How does a nanobody grip a helical surface where charged and greasy side chains lie side by side? At this site on tRNA(adenine(34)) deaminase, lysines and glutamates mingle with leucine, isoleucine and methionine, so covering the hydrocarbon risks taking water away from the charges.

The target sequence: MNTNHTRFMNEAIKEAKIGLNEGGIPIGSVIVYKDQIIGRGHNQRVQNGNPLLHGEMDALQNAGRLDSSIYRESTIYSTLSPCIMCSGTIVHYKIPILVVGENETVKDTTMCEDFLIDNKIEIINMDVDECKSMMSTFIHNNKELWFEDISI

The starting nanobody, numbered sequentially rather than by an antibody scheme: QVQLVESGGGLVQAGGSLRLSCAASGFTVGDYAMWWYRQAPGKEREWVAAIQPGTDDSWYADSVKGRFTISRDNAKNTVYLQMNSLKPEDTAVYYCNVVMPDSGGDIQEYWGQGTQVTVSA

Computed backbone of the complex, before any changes:
């Protein structure tokens, strides 16, 4: 039973809120296996000075070392559709389901989404107003930081 | 311990104004993003407004943009929601919310009890 995409997206939103409290980029992620969160995180570029720790990467790092079968039975939730780095990691571990809060505040998400779909990853876009508003305001007020994070 | 107490709700005619307060204790409101949500009968709770720590930048749901303003008063440890040009569809219980880590590193979410706003046609 796919009981609660809303419940787990709300947990990813909580991670994004913590990121914002810390002065960082408010993008959060959780990884769910058999209705349990096994990893959670948020973008750590500012907090840890770590350009590799996007929300998805932080969540995967915090899930720790896992048998490959666990990834293949997991769903990853992110408040924003993933960049190419995070998309590649999702494909590498064959995480079959990606649920995103929104895909509108970043231009040109089509390439990453096509890559995921071509690799049999199901994408569910919840189109959450709170996620879109939080990111669009952050980007407007923090253009240089955002451009740095997306390598522009 | 963290507590949030909303007040300022009431009955108002369409086109009128109300100011809601969220008095906080157990933490400093200036250190965290503060959030307003609302829930109308039979509907899901929905996000309304938020204010960023430090800079006091704010953002709003499309349904309230230009009519509602979130602000904070650090001396009173209180967050406000100024609601202007009220419409019957703004009728709801309004809640304030904060998210923070606890001492064990887990995420804790706190809600107030809510305050009722009723907008008559």
């Amino acid at each position: 039973m796919n009981t609660n995409h809303t419940r787990f997206m709300n947990e990813a939103i909580k991670e994004a809120k913590i990121g914002l409290n810390e002065g960082g980029i408010p993008i959060g992620s959780v990884i769910v296996y058999k209705d349990q969160i096994i990893g959670r995180g948020h973008n750590q570029r500012v907090q840890n000075g770590n350009p590799l720790l996007h929300g998805e990467m932080d969540a995967l790092q915090n899930a720790g070392r896992l048998d490959s079968s666990i990834y293949r039975e997991s769903t990853i939730y992110s408040t924003l559709s993933p960049c190419i780095m995070c998309s590649g990691t999702i494909v590498h571990y064959k995480i079959p389901i990606l649920v995103v809060g929104e895909n509108e505040t970043v231009k040109d998400t089509t390439m990453c989404e096509d890559f995921l779909i071509d690799n049999k990853i199901e994408i569910i876009n919840m189109d959450v107003d709170e996620c879109k508003s939080m990111m669009s305001t952050f980007i407007h007020n923090n253009k240089e930081l955002w451009f740095e994070d997306i390598s522009i | 311990q963290v507590q949030l107490v909303e007040s300022g709700g009431g009955l108002v005619q369409a086109g009128g104004s109300l100011r809601l307060s969220c008095a906080a204790s157990g933490f400093t409101v200036g250190d965290y993003a503060m959030w307003w949500y609302r829930q109308a009968p039979g509907k899901e709770r929905e996000w309304v407004a938020a204010i960023q720590p430090g800079t006091d930048d704010s953002w709003y749901a499309d349904s309230v943009k230009g009519r509602f303003t979130i602000s904070r008063d650090n001396a009173k440890n209180t967050v406000y929601l100024q609601m202007n040009s009220l419409k019957p569809e703004d009728t709801a219980v309004y809640y304030c919310n904060v998210v923070m880590p606890d001492s064990g590193g887990d995420i804790q979410e706190y809600w107030g009890q809510g305050t009722q706003v009723t907008v008559s046609a």

Every structure and every effect on binding here comes from computed models of the complex, not from measurement. Each design is made from, and compared with, the best so far, called the incumbent.

## Threonine at 33

What does A33T do in the binder's CDR1 loop? It is expected to hurt. The backbone hydrogen bond to target N21 survives, and threonine adds its own bond to that residue. The contacts leave the loss unexplained, though a branched side chain may fit poorly here.

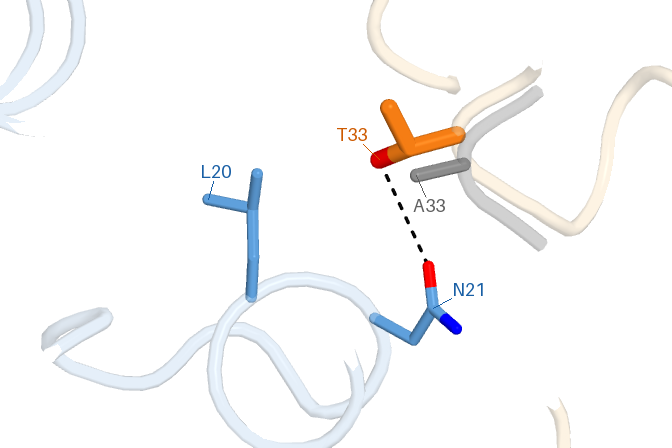
A33T beside target L20 and N21, with the old side chain gray, the new one orange and target residues blue. These views use one predicted model apiece and draw its polar contacts as dashes; the description keeps to bonds found in a majority of the models.

## Methionine at 107

How does a flexible chain fare in CDR3, with I107M? The swap is predicted to destabilize the complex. Isoleucine rests against target K14, E15 and I18, while methionine keeps only I18, suggesting that shape matters. Elsewhere, binder W35 trades packing against target E130 for a hydrogen bond.

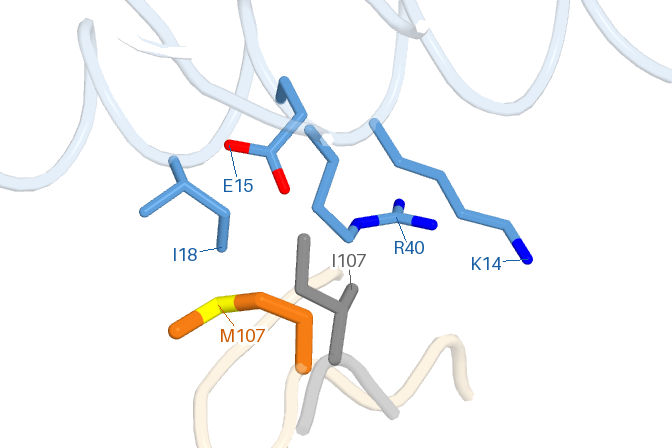
I107M with target K14, E15, I18 and R40.

## Positions 33 and 97

What if A33P in CDR1 comes with N97H in CDR3? The pair is expected to hurt badly. Proline touches target L20 and N21 but loses the backbone hydrogen bond to N21, as does binder V99. Histidine merely grazes target K17, asparagine's former bonding partner. Either swap could be responsible.

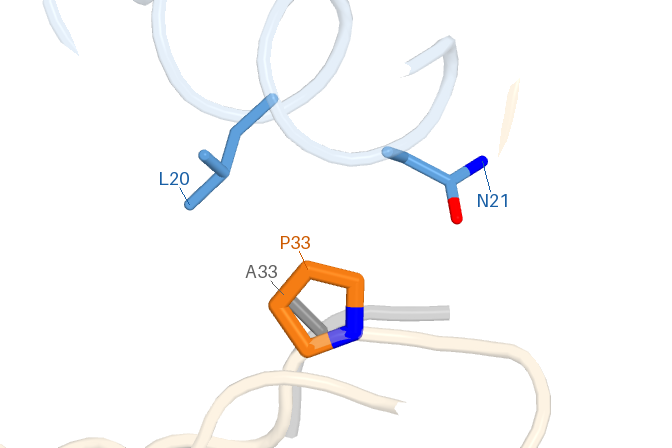
A33P with target L20 and N21.

## Positions 57 and 109

And replacing two acids, through D57H in CDR2 and E109Y in CDR3? This is predicted to destabilize the complex greatly. The acids provide a hydrogen bond to target N141 and a salt bridge to target K14, respectively. The new design cannot be placed reliably, so its contacts are unknown.

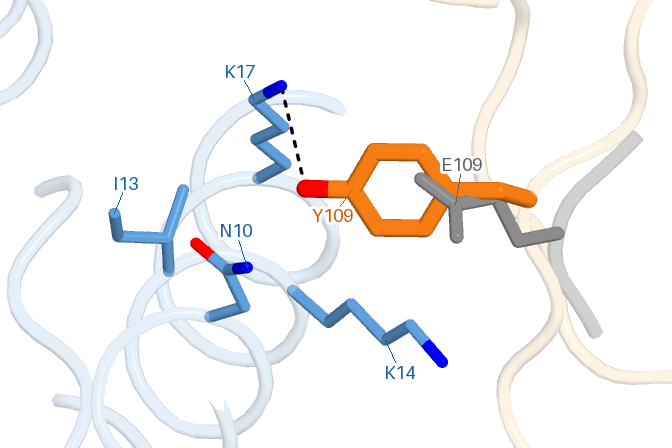
E109Y with target N10, I13, K14 and K17.

## Arginine at 54

What happens when G54R puts a long side chain in CDR2? It is expected to help, and this design becomes the incumbent. Glycine has no lasting contact, whereas arginine hydrogen-bonds to the backbone of target N21, and binder P53 now meets target L20. Carbonyls near a helix end often have room for such a donor, which may explain the gain.

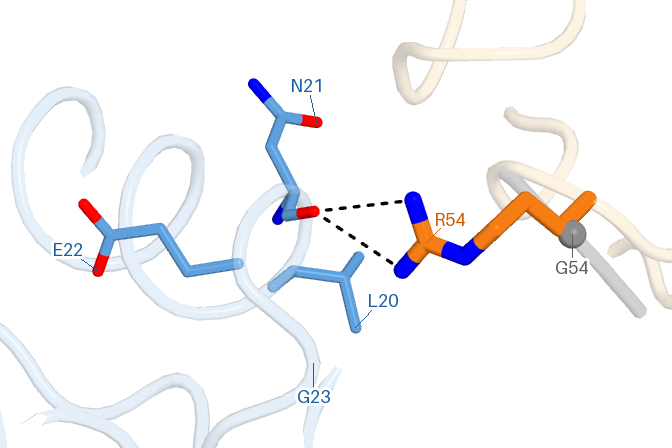
G54R with target L20, N21, E22 and G23.

## Positions 99 and 107

How does CDR3 take V99W together with I107L? The swaps are expected to hurt severely. Between them, valine and isoleucine cover target K14, E15, K17 and I18; with their replacements, no trustworthy arrangement emerges. Tryptophan may be too bulky, but its effect cannot be separated from leucine's.

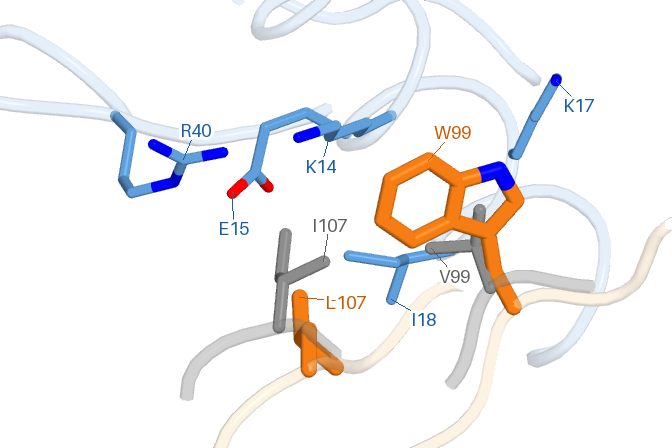
V99W and I107L with target K14, E15, K17, I18 and R40.

## Serine at 32

What comes of Y32S, which keeps a hydroxyl in CDR1 without the ring? The prediction is a less stable complex. Tyrosine lies against target N21, which serine hardly reaches, so the ring probably supplies useful cover.

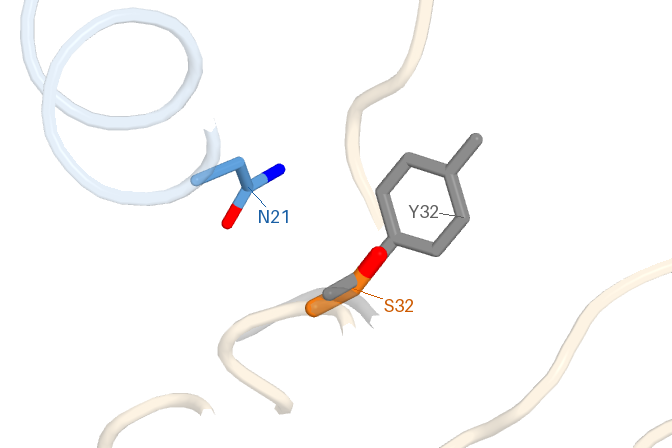
Y32S with target N21.

## Threonine at 107

Where does I107T, another branched residue in CDR3, take us? It is expected to hurt. Like methionine, threonine retains target I18 but lets go of K14 and E15. Branching alone seems insufficient: isoleucine's extra hydrocarbon may suit the carbon stems of those charged residues.

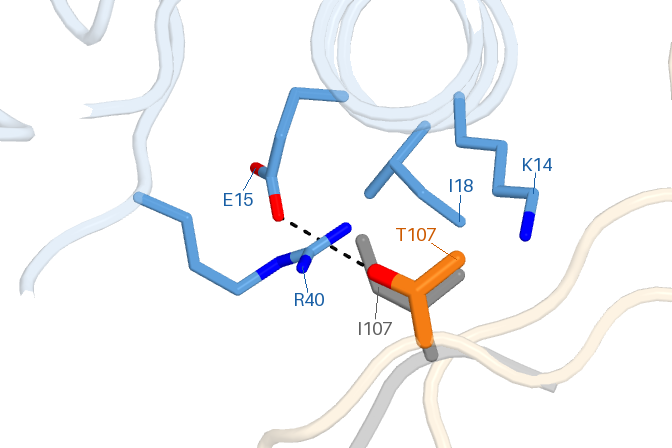
I107T with target K14, E15, I18 and R40.

## Asparagine at 57

What does D57N do by neutralizing an acid in CDR2? It is predicted to stabilize the complex and joins the incumbent. The hydrogen bond to target N141 becomes a simple touch, binder Q52 gains contact with target L20, and binder V99 loses target K14. These contacts offer no clear explanation; perhaps an amide is cheaper to shield from water.

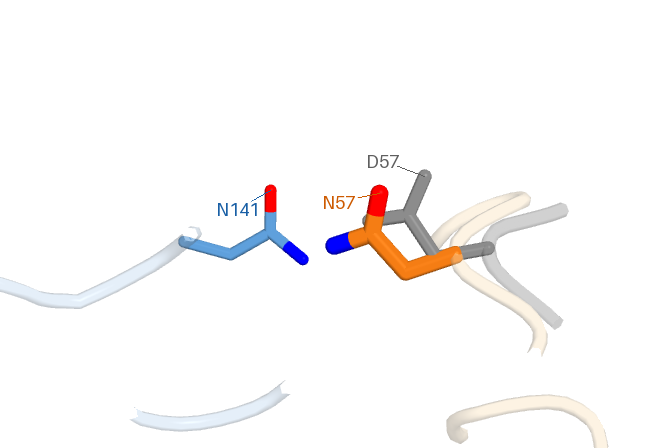
D57N with target N141.

## Leucine at 52

How about making CDR2 greasier with Q52L? This is expected to hurt considerably. Both side chains touch target L20, but binder P53 now loses L20 and binder W59 loses target S133. Leucine's forked shape may unsettle its neighbours.

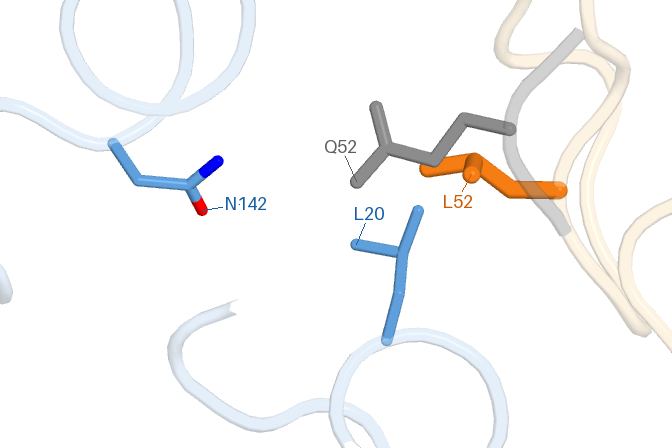
Q52L with target L20 and N142.

## Valine at 54

What if R54V puts a compact hydrocarbon in CDR2? Strong destabilization is predicted. Valine's side chain cannot donate arginine's hydrogen bond to the backbone of target N21, and binder P53 parts from target L20. Glycine lacks both contacts too, supporting the value of a long donor.

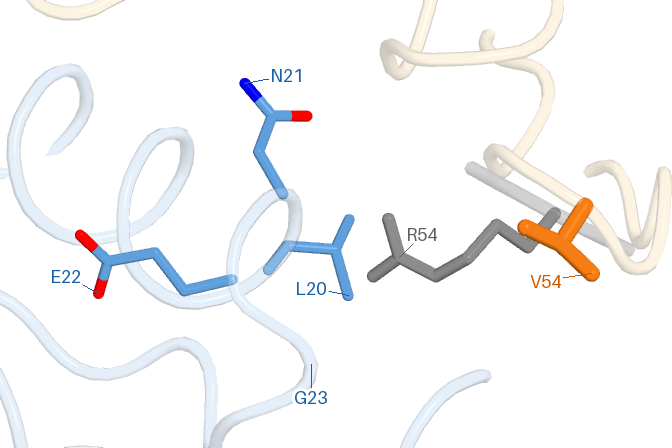
R54V with target L20, N21, E22 and G23.

## Glutamate at 35

What follows when W35E exchanges a CDR1 ring for a charge? It is expected to hurt a great deal. Tryptophan spans target K17, E130 and M134. Glutamate forms a salt bridge with K17 but abandons M134 and sits near the negative E130, while binder N97 loses its bond to K17. Repulsion and lost cover plausibly outweigh the new pairing.

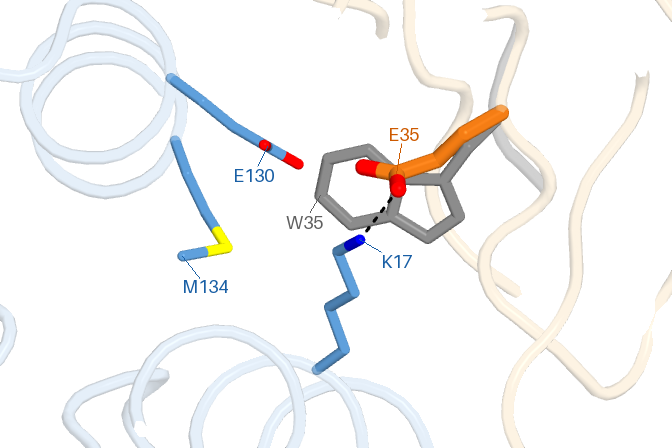
W35E with target K17, E130 and M134.

## Proline at 99

How does stiffening CDR3 with V99P play out? The complex is predicted to be much less stable. Proline still touches target K17 and I18, but valine's backbone hydrogen bond to N21 disappears, possibly because proline has no amide hydrogen. Other contacts shift too, and a new salt bridge from binder E109 to target K17 evidently does not compensate.

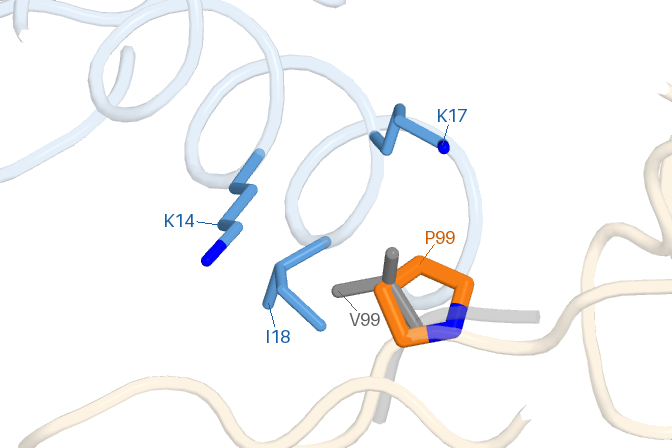
V99P with target K14, K17 and I18.

## Isoleucine at 33

What does extra hydrocarbon bring to CDR1 in A33I? The swap is expected to hurt sharply. Isoleucine keeps the backbone bond to target N21 and presses against L20 and N21, but binder Q52 and P53 both lose L20. Together with the threonine result, this suggests little spare room.

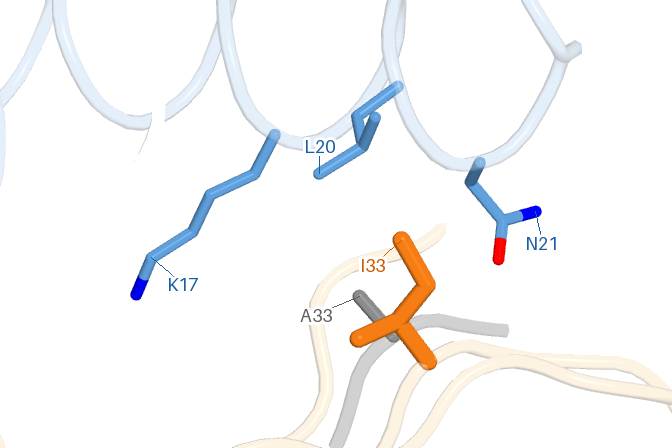
A33I with target K17, L20 and N21.

## Positions 32 and 101

What about Y32R in CDR1 alongside P101L in CDR3? Predicted stability is essentially unchanged, so the incumbent stays. Arginine lies against target N21 as tyrosine does, and leucine settles onto target I18, which proline only brushes. The swaps could each be neutral, or could cancel.

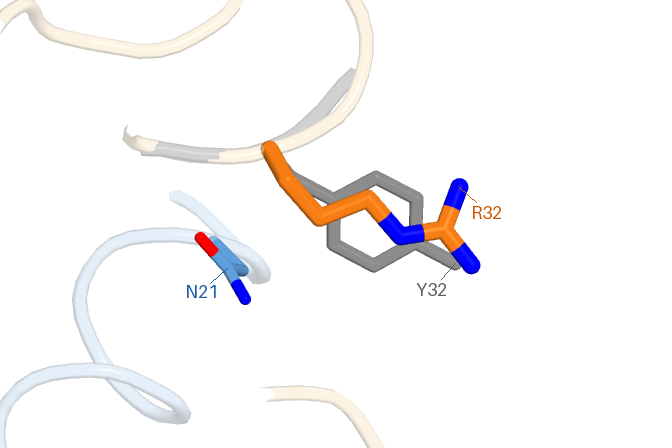
Y32R with target N21.

## Positions 101 and 109

How do P101R and E109D act together in CDR3? They are predicted to stabilize the complex, and both are kept. Where proline skims target I18, arginine makes a salt bridge to target E15, while aspartate preserves glutamate's bridge to target K14. Binder V99 also regains K14, and binder D62 no longer sits near the like-charged target D129. The new bridge is a plausible cause, but neither swap is tested alone.

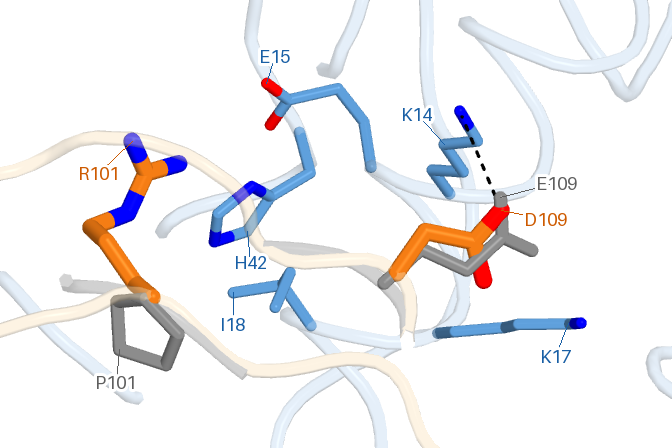
P101R and E109D with target K14, E15, K17, I18 and H42.

## Isoleucine at 99

What difference does one more carbon make in CDR3, with V99I? It is expected to hurt. Isoleucine keeps target K14, K17 and the backbone bond to N21, but loses I18. Binder W35 also leaves target M134, and binder N97 loses its bond to K17, as though the added bulk nudges the interface out of fit.

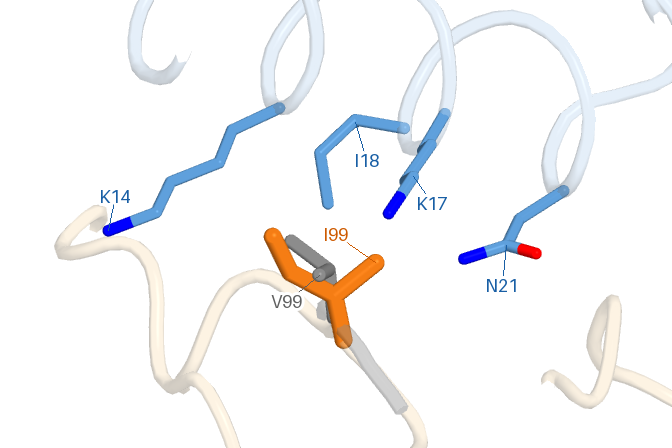
V99I with target K14, K17, I18 and N21.

## What the target wants

The best design carries G54R, D57N, P101R and E109D. Its interface is confidently modelled, and its complex is predicted to be far more stable than the starting one.

Its sequence: QVQLVESGGGLVQAGGSLRLSCAASGFTVGDYAMWWYRQAPGKEREWVAAIQPRTDNSWYADSVKGRFTISRDNAKNTVYLQMNSLKPEDTAVYYCNVVMRDSGGDIQDYWGQGTQVTVSA

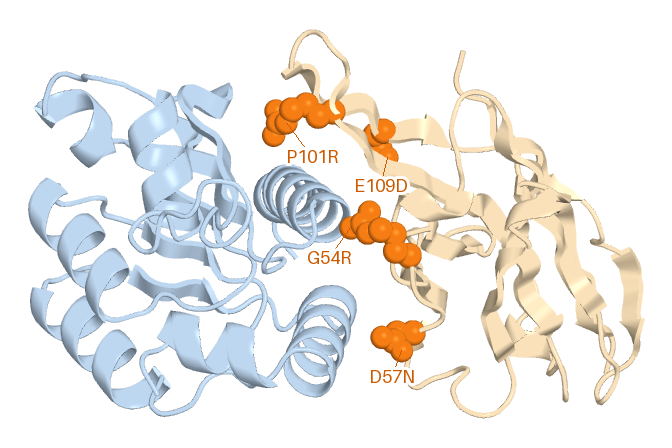
The whole final complex, target pale blue and binder pale orange, with side chains that differ from the start as orange spheres.

The predictions favor a closely fitted hydrophobic centre: binder W35 across target K17, E130 and M134, with V99 and I107 along the helix bearing target I18. They favor a small alanine at binder position 33, intact backbone bonds from 33 and 99 to target N21, and a side chain at 32 long enough to reach N21. Binder Y37, W47 and W59 also line the interface, though they are never varied, and N97 bonds to target K17.

Around that centre, the models prefer a binder with a long hydrogen-bond donor at 54, a neutral amide at 57 and, as a pair, arginine at 101 and aspartate at 109, facing target E15 and K14. They disfavor extra bulk or proline at 33 and 99, methionine or threonine at 107, leucine at 52, and an acid at 35 beside target E130.